User: How does a binder grip a helical surface where oily side chains lie among acids and bases? The target is a bacterial DUF465 domain-containing protein, and the binder is a 91-residue minibinder.

Target sequence: MADDDLVQKLLEEDEGFRNLFSEHRQLDEKVAVLENSEDLSVAEELEIKQLKKLKLALKDKMQQKLKEFKKK

Starting binder: NLSKKEINKRFMELISIIIEYLIEAEEGENPELTRAFANIYIKDLYELIKEDPSLLERLKEKRDRLRDVDPKKAEAISEAIEEIEEMLKKD

Modelled complex:
């Protein structure tokens, strides 16, 4: 509840956070498409792992911005 | 707007994403941001259910099928259903 409000406020106020959020959502959708496939190849499983590493990096950056916003 | 095929694809994608985030929020280090992601995707699913109300029954069926196979996923789906039903009551 309160956490949702802070994220929504950053989406409204911080263009960098919006860009990170948008990129993270795009990666979420790519991973979901791959994970819903019935016959994953070895290459697709590696792609999922690589995409999840990118998602984690973006999430860390967004979490840092959220922590900085809270200090205000 | 969306075809039936596109709605089904989006439904399956949203379920996968929501389950991942709700489980991560219970177990992970950054529950605030993770929960916020989950809530945004749950709202997206709510909007999709408004376009195709039969999706809510499909969601409940998936929850029921998973109760014995993967209780954590079933619990995540149950939480999403509760939030969606609450949003539907306000409509």
């Amino acid at each position: 509840m309160a956490d949702d409000d802070l994220v929504q406020k950053l989406l409204e106020e911080d263009e960098g956070f919006r860009n990170l959020f948008s990129e993270h959502r795009q990666l979420d959708e790519k991973v979901a498409v791959l994970e819903n496939s019935e016959d994953l190849s070895v290459a697709e499983e590696l792609e999922i792992k690589q995409l999840k590493k990118l998602k984690l990096a973006l999430k860390d950056k967004m979490q840092q911005k959220l922590k900085e916003f809270k200090k205000k | 707007n969306l075809s039936k095929k596109e709605i089904n694809k989006r439904f399956m994608e949203l379920i996968s994403i929501i389950i991942e985030y709700l489980i991560e929020a219970e177990e992970g280090e950054n529950p605030e941001l993770t929960r916020a992601f989950a809530n945004i995707y749950i709202k997206d699913l709510y909007e999709l259910i408004k376009e195709d109300p039969s999706l809510l029954e499909r969601l409940k069926e998936k929850r029921d099928r998973l109760r014995d196979v993967d209780p954590k996923k079933a619990e995540a789906i149950s939480e999403a259903i509760e939030e969606i039903e609450e949003m539907l009551k306000k409509d």

Model: It has to cover nonpolar surface without leaving charged groups cut off from water and partners. All structures and binding outcomes here come from computation, not measurement. Each round is compared with the parent sequence, the best binder so far.

User: Would valine in place of Leu33, with glutamate in place of Phe37, help or hurt the interaction?

Model: Hurt, by prediction. In the binder's second helix, Leu33 rests against target Lys59 and Met62, and Phe37 against target Phe21, His24 and Met62. The variant cannot be placed reliably, perhaps because it gives up nonpolar cover.

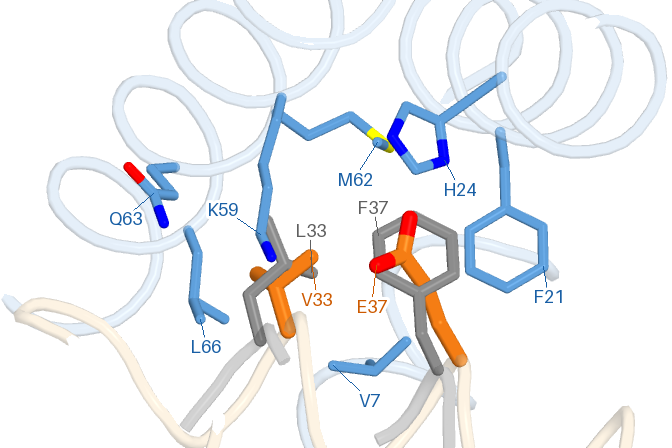
Valine and glutamate (orange) in place of binder Leu33 and Phe37 (gray), with target residues including Phe21 and Met62 (blue). These views use one predicted model apiece and draw its polar contacts as dashes; a bond that most other predictions lack is treated as absent in the text.

User: With histidine in place of Tyr21, does the binder still hold on as well?

Model: Yes, and it is predicted to do even better. This first-helix position keeps its hydrogen bond to target Asp28 but stops packing against it, while binder Phe37 gains contact with target Arg25. The contacts do not clearly explain the gain. This becomes the parent sequence.

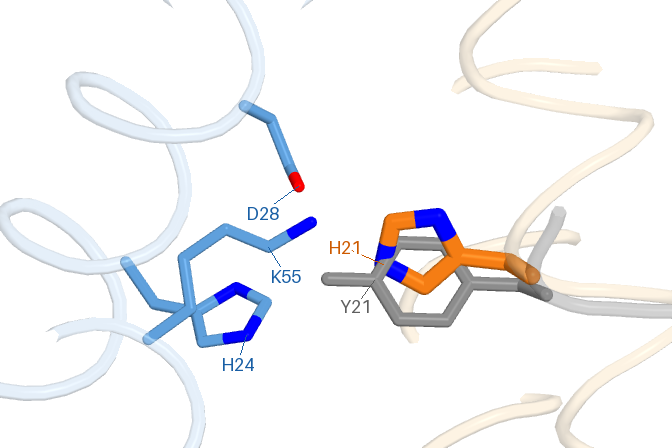
Histidine in place of binder Tyr21, with target His24, Asp28 and Lys55.

User: Is lysine in place of Arg10, with aspartate in place of Phe37, a gain or a loss?

Model: A predicted loss. Position 10 gives up its salt bridge to target Glu29, and position 37 trades aromatic packing for a negative charge near target Asp28. Either could be responsible.

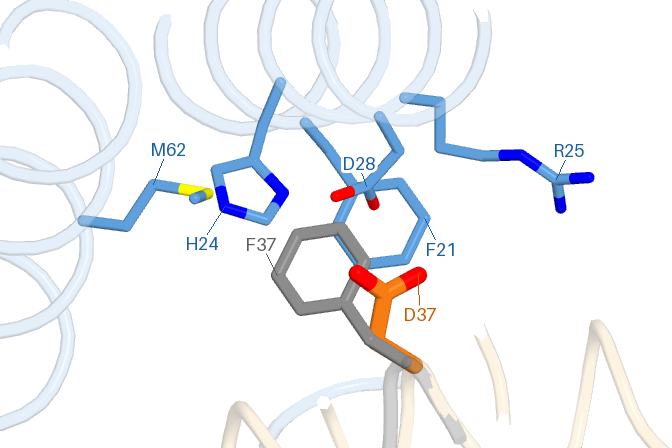
Aspartate in place of binder Phe37, with target Phe21 and Asp28.

User: Would glutamine in place of Ser16, with valine in place of Asp44, help or hurt?

Model: Hurt, as modelled. Position 16 swaps a hydrogen bond to target Asn36 for one to Glu35 and touches Ala32. That apparently fails to offset the salt bridges lost from binder Asp44 to target Arg25 and from binder Arg10 to target Glu29.

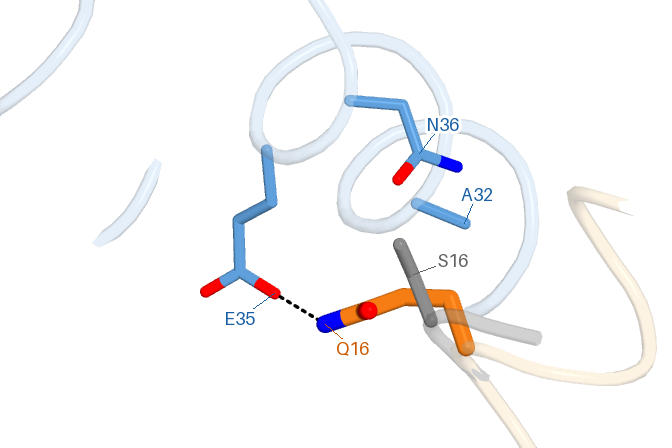
Glutamine in place of binder Ser16, with target Ala32, Glu35 and Asn36.

User: Does the binder hold on as well with asparagine in place of Ile17 and tryptophan in place of His21?

Model: No, its predicted hold is far weaker. Binder Ile17 lies against target Asp28 and Ala32, and binder His21 hydrogen-bonds to that aspartate. No dependable arrangement emerges for the variant; lost packing or added bulk may be why.

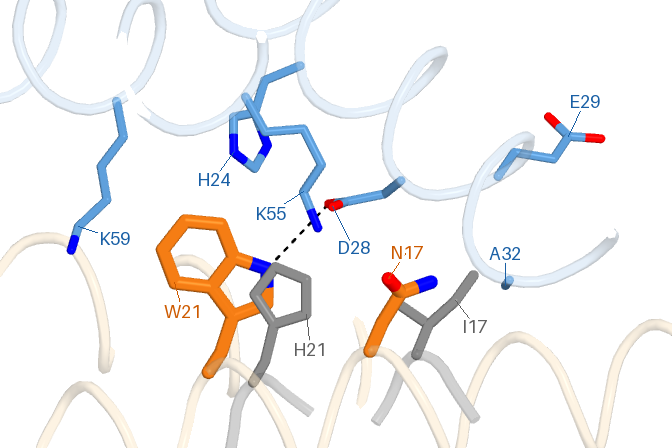
Asparagine and tryptophan in place of binder Ile17 and His21, with target Asp28 and Ala32.

User: Is arginine in place of both Glu24 and Leu33 a gain or a loss?

Model: A large computed loss. Binder Glu24 pairs with target Lys59, while binder Leu33 touches target Val7, Lys59 and Met62. The variant's placement is uncertain, but both arginines could repel that lysine.

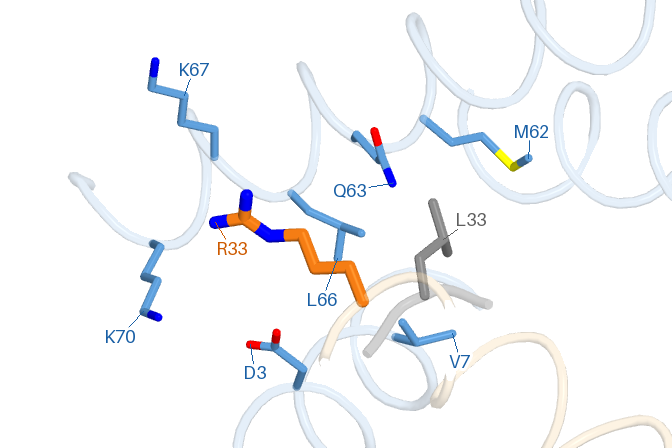
Arginine in place of binder Leu33, with target Val7, Met62 and Leu66.

User: Would valine in place of Lys9 help or hurt?

Model: Neither, really, in the predictions. This first-helix lysine only grazes target Val33, and valine makes no lasting contact. The parent sequence stays.

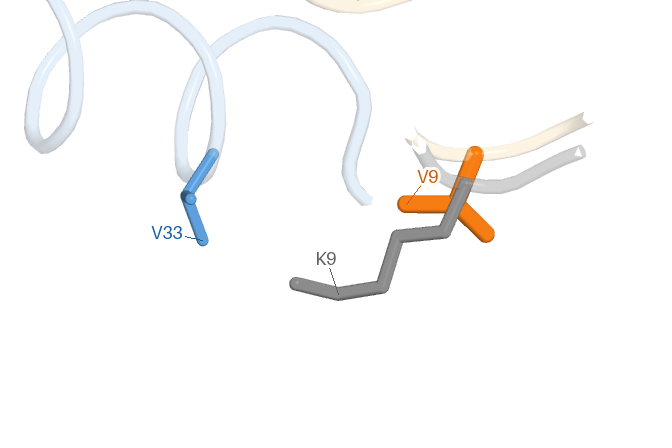
Valine in place of binder Lys9, with target Val33.

User: With lysine in place of both Glu32 and Phe37, does the binder hold on as well?

Model: No, it is expected to hold less well. Position 32 still touches target Asp3, now without like-charge repulsion. Binder Lys37 keeps contact with target Phe21 and His24 and bonds to His24 and Asp28, but loses Met62 and sits near positive Arg25. New polar bonds may be poor compensation for the ring.

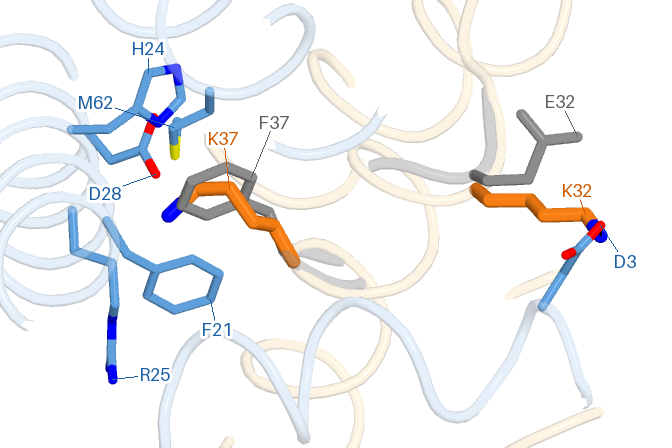
Lysine in place of binder Glu32 and Phe37, with target Asp3, His24 and Asp28.

User: Is histidine in place of Ile17 a gain or a loss?

Model: A large predicted loss. Histidine keeps contact with target Asp28 and hydrogen-bonds to Glu29, but leaves Ala32, while binder Ser16 loses its bond to target Asn36. A branched nonpolar side chain probably fits better here.

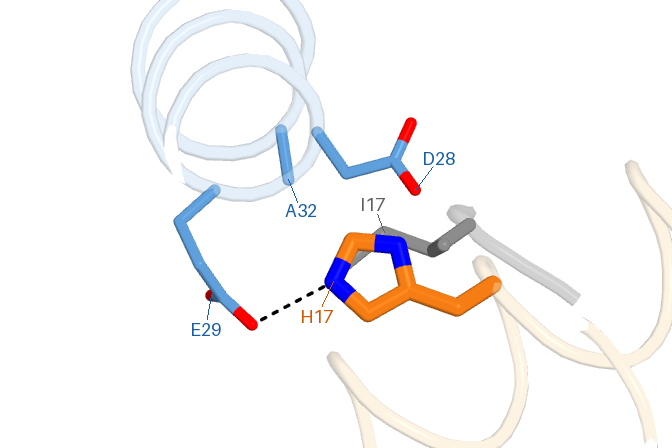
Histidine in place of binder Ile17, with target Asp28, Glu29 and Ala32.

User: Would asparagine in place of both Glu13 and Thr34 help or hurt?

Model: Help, the predictions say. Position 13 stays against target Ala32, sheds a like charge near Glu29 and gains a hydrogen bond to Asn36, as does the backbone of binder Met12. Position 34 keeps its bond to target Lys59. Neither mutation can be credited alone, and both enter the parent sequence.

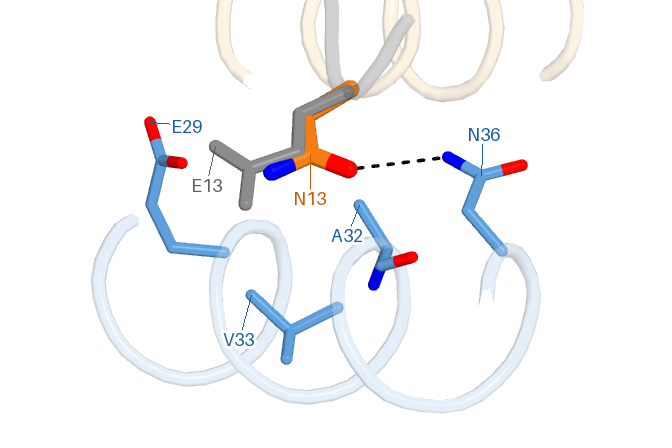
Asparagine in place of binder Glu13, with target Glu29, Ala32 and Asn36.

User: Does the binder hold on as well with phenylalanine in place of Leu33?

Model: No, its modelled hold weakens. Leucine touches target Phe17 and Met62, and the ring adds Val7, Gln63 and Leu66. Those extra contacts do not explain the loss; the shape may fit less comfortably.

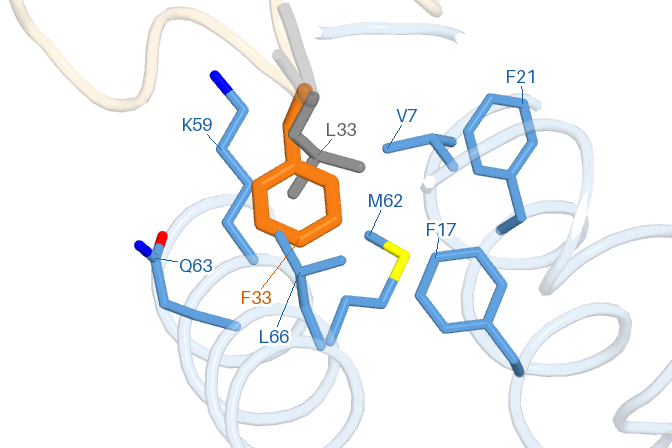
Phenylalanine in place of binder Leu33, with target Phe17, Met62 and Leu66.

User: Is asparagine in place of His21, with serine in place of Asn30, a gain or a loss?

Model: A computed loss. Position 21 loses its hydrogen bond and packing with target Asp28. In the binder's loop, Asn30 leans on target Lys59 and bonds to Gln63, whereas serine only brushes them. Both sites seem to loosen.

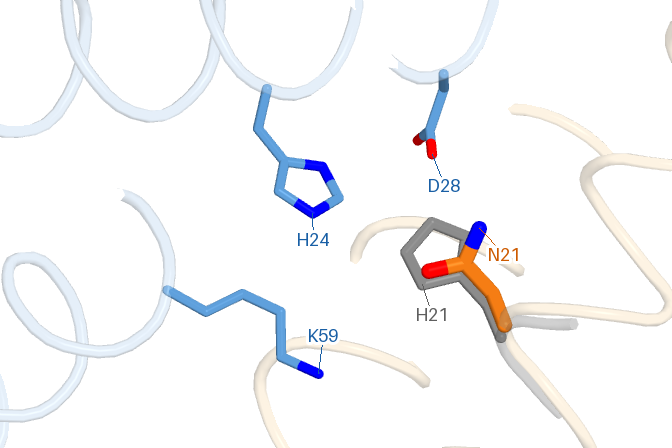
Asparagine in place of binder His21, with target His24, Asp28 and Lys59.

User: Would valine in place of both Asn34 and Ile40 help or hurt?

Model: Hurt, by prediction. Position 40 keeps touching target Phe21 and adds Arg25, but valine at 34 cannot supply the side-chain hydrogen bond to target Lys59. Binder Asn30 also loses its contacts, so weaker polar anchoring is a plausible cause.

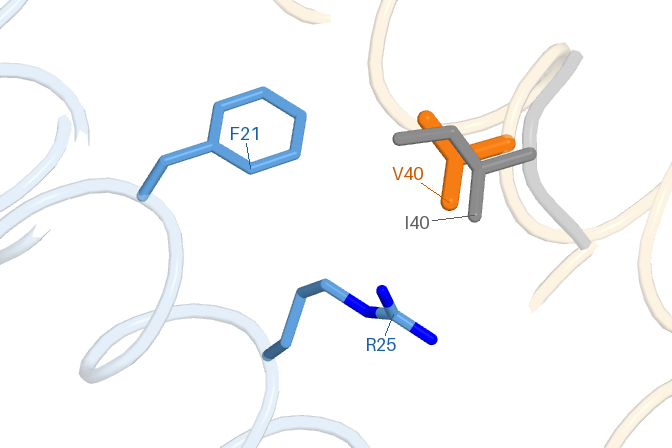
Valine in place of binder Ile40, with target Phe21 and Arg25.

User: With valine in place of Phe37, does the binder hold on as well?

Model: No, it is predicted to hold less well. The ring spans target Phe21, His24, Arg25 and Met62, while valine reaches only Phe21. Binder Tyr41 also lets go of target Asp28. Being nonpolar is apparently not enough without reach.

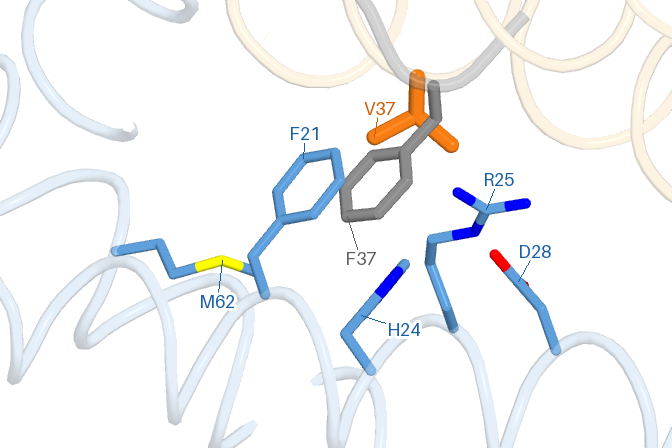
Valine in place of binder Phe37, with target Phe21, His24 and Met62.

User: Is histidine in place of Tyr41 a gain or a loss?

Model: Seemingly neither; a predicted wash. Tyrosine rests on target Asp28 and hydrogen-bonds to it, while histidine just skims Arg25 and Asp28. That bond may be dispensable, or offset by new contacts elsewhere. The parent sequence keeps tyrosine.

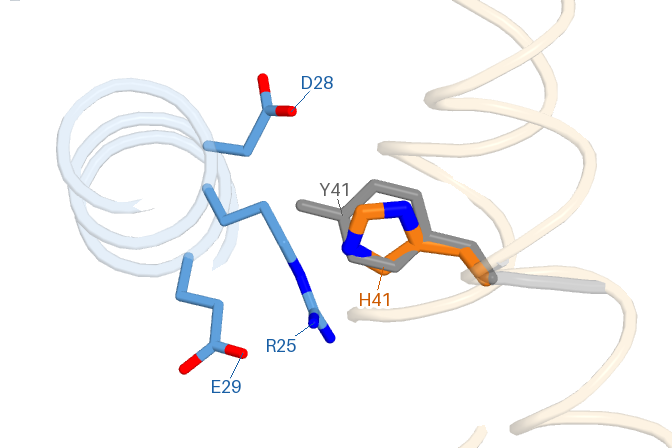
Histidine in place of binder Tyr41, with target Arg25 and Asp28.

User: Would proline in place of Ala36 help or hurt?

Model: Help, as modelled. Alanine touches only target Val7, whereas proline also meets Asp3 and Asp4. Proline often disrupts helices, but this early in the second helix its ring may add packing at little cost. It joins the parent sequence.

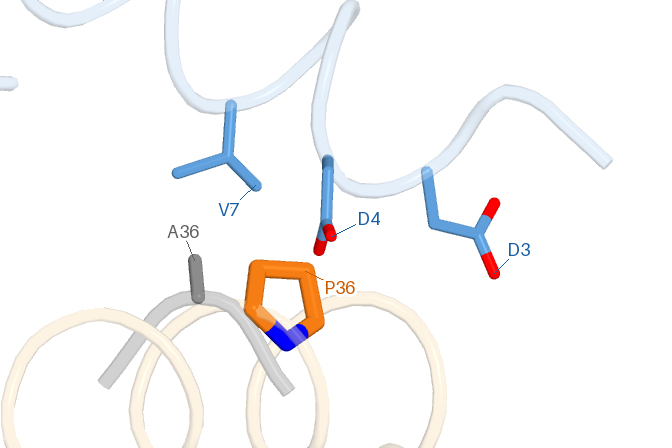
Proline in place of binder Ala36, with target Asp3, Asp4 and Val7.

User: Does the binder hold on as well with serine in place of Asn30 and glutamate in place of Arg65?

Model: Yes, about as well, by prediction. Position 30's contacts with target Lys59 and Gln63 fade, and position 65, in the third helix, has no stable target contact either way. Neither mutation is kept.

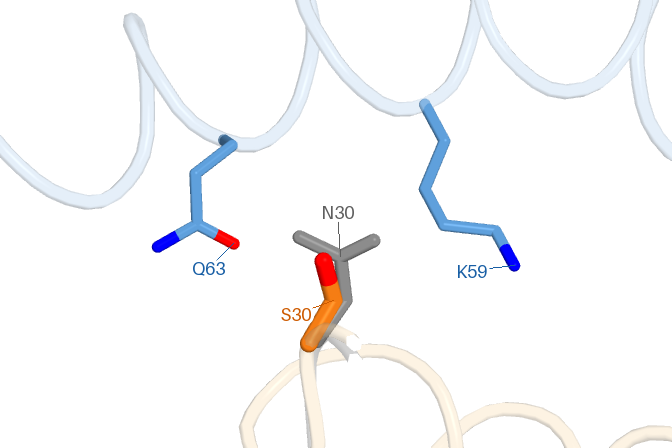
Serine in place of binder Asn30, with target Lys59 and Gln63.

User: Is serine in place of Asn30, with glutamate in place of Ile40, a gain or a loss?

Model: A modelled loss. Serine keeps the bond to target Gln63 but leaves Lys59. Glutamate bonds to target Gln8 and, like isoleucine, lies against Phe21, where a charge may be unwelcome. Binder Glu32 also loses its salt bridge to target Lys70.

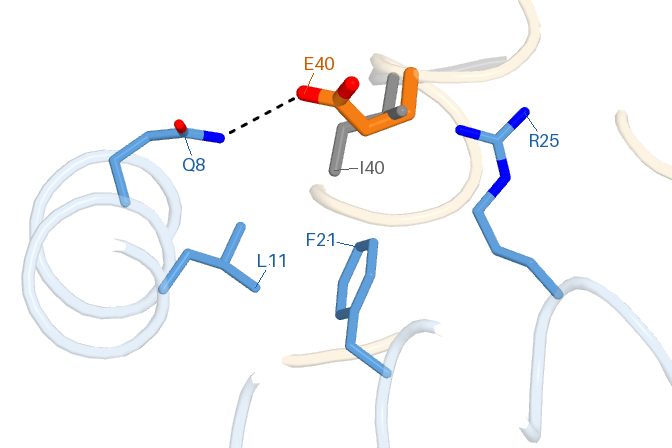
Glutamate in place of binder Ile40, with target Gln8 and Phe21.

User: Would serine in place of Asn30 alone help or hurt?

Model: Neither, really, as computed, so the parent sequence stays. Contacts with target Lys59 and Gln63 become faint, and the bridge to Lys70 goes again. This suggests that the mutations at binder positions 21 and 40 drive the losses when paired with this serine.

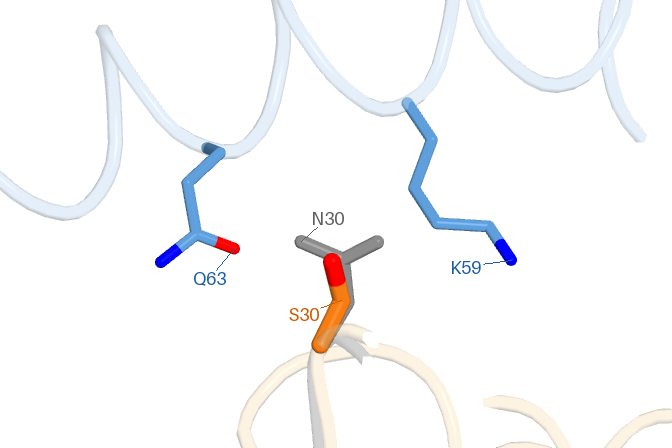
Serine in place of binder Asn30, with target Lys59 and Gln63.

User: Which design is best overall?

Model: The one with asparagine in place of Glu13 and Thr34, histidine in place of Tyr21 and proline in place of Ala36. It is predicted to bind far better than the start, with a confidently modelled interface.

Final binder: NLSKKEINKRFMNLISIIIEHLIEAEEGENPELNRPFANIYIKDLYELIKEDPSLLERLKEKRDRLRDVDPKKAEAISEAIEEIEEMLKKD

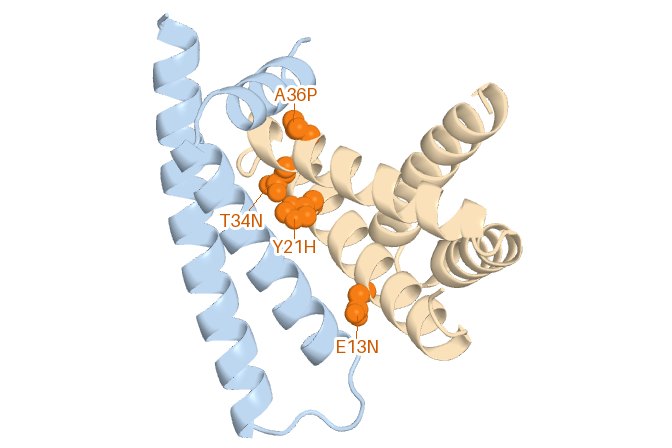
The final complex, with the target pale blue, the binder pale orange and side chains that differ from the start as orange spheres.

User: What does this target want from a binder?

Model: The predictions favor well-fitted nonpolar side chains: binder Ile17 against target Ala32, binder Leu33 against target Phe17 and Met62, binder Phe37 across target Phe21, His24 and Met62, and probably binder Ile40 beside it. Proline suits position 36, facing target Asp3, Asp4 and Val7.

Around these, they favor polar partners: histidine at 21 for target Asp28 and, as a pair, asparagines at 13 and 34 for target Asn36 and Lys59. Acids at 24 and 44, facing target Lys59 and Arg25, look worth keeping, though neither is changed alone. Binder positions 9, 30, 41 and 65 tolerate the mutations tried.

The predictions argue against polar side chains at 17, a small or charged one at 37, and resizing the leucine at 33. Charge at 33 or 40 also looks unfavorable, and extra contacts alone are no reason to expect tighter binding.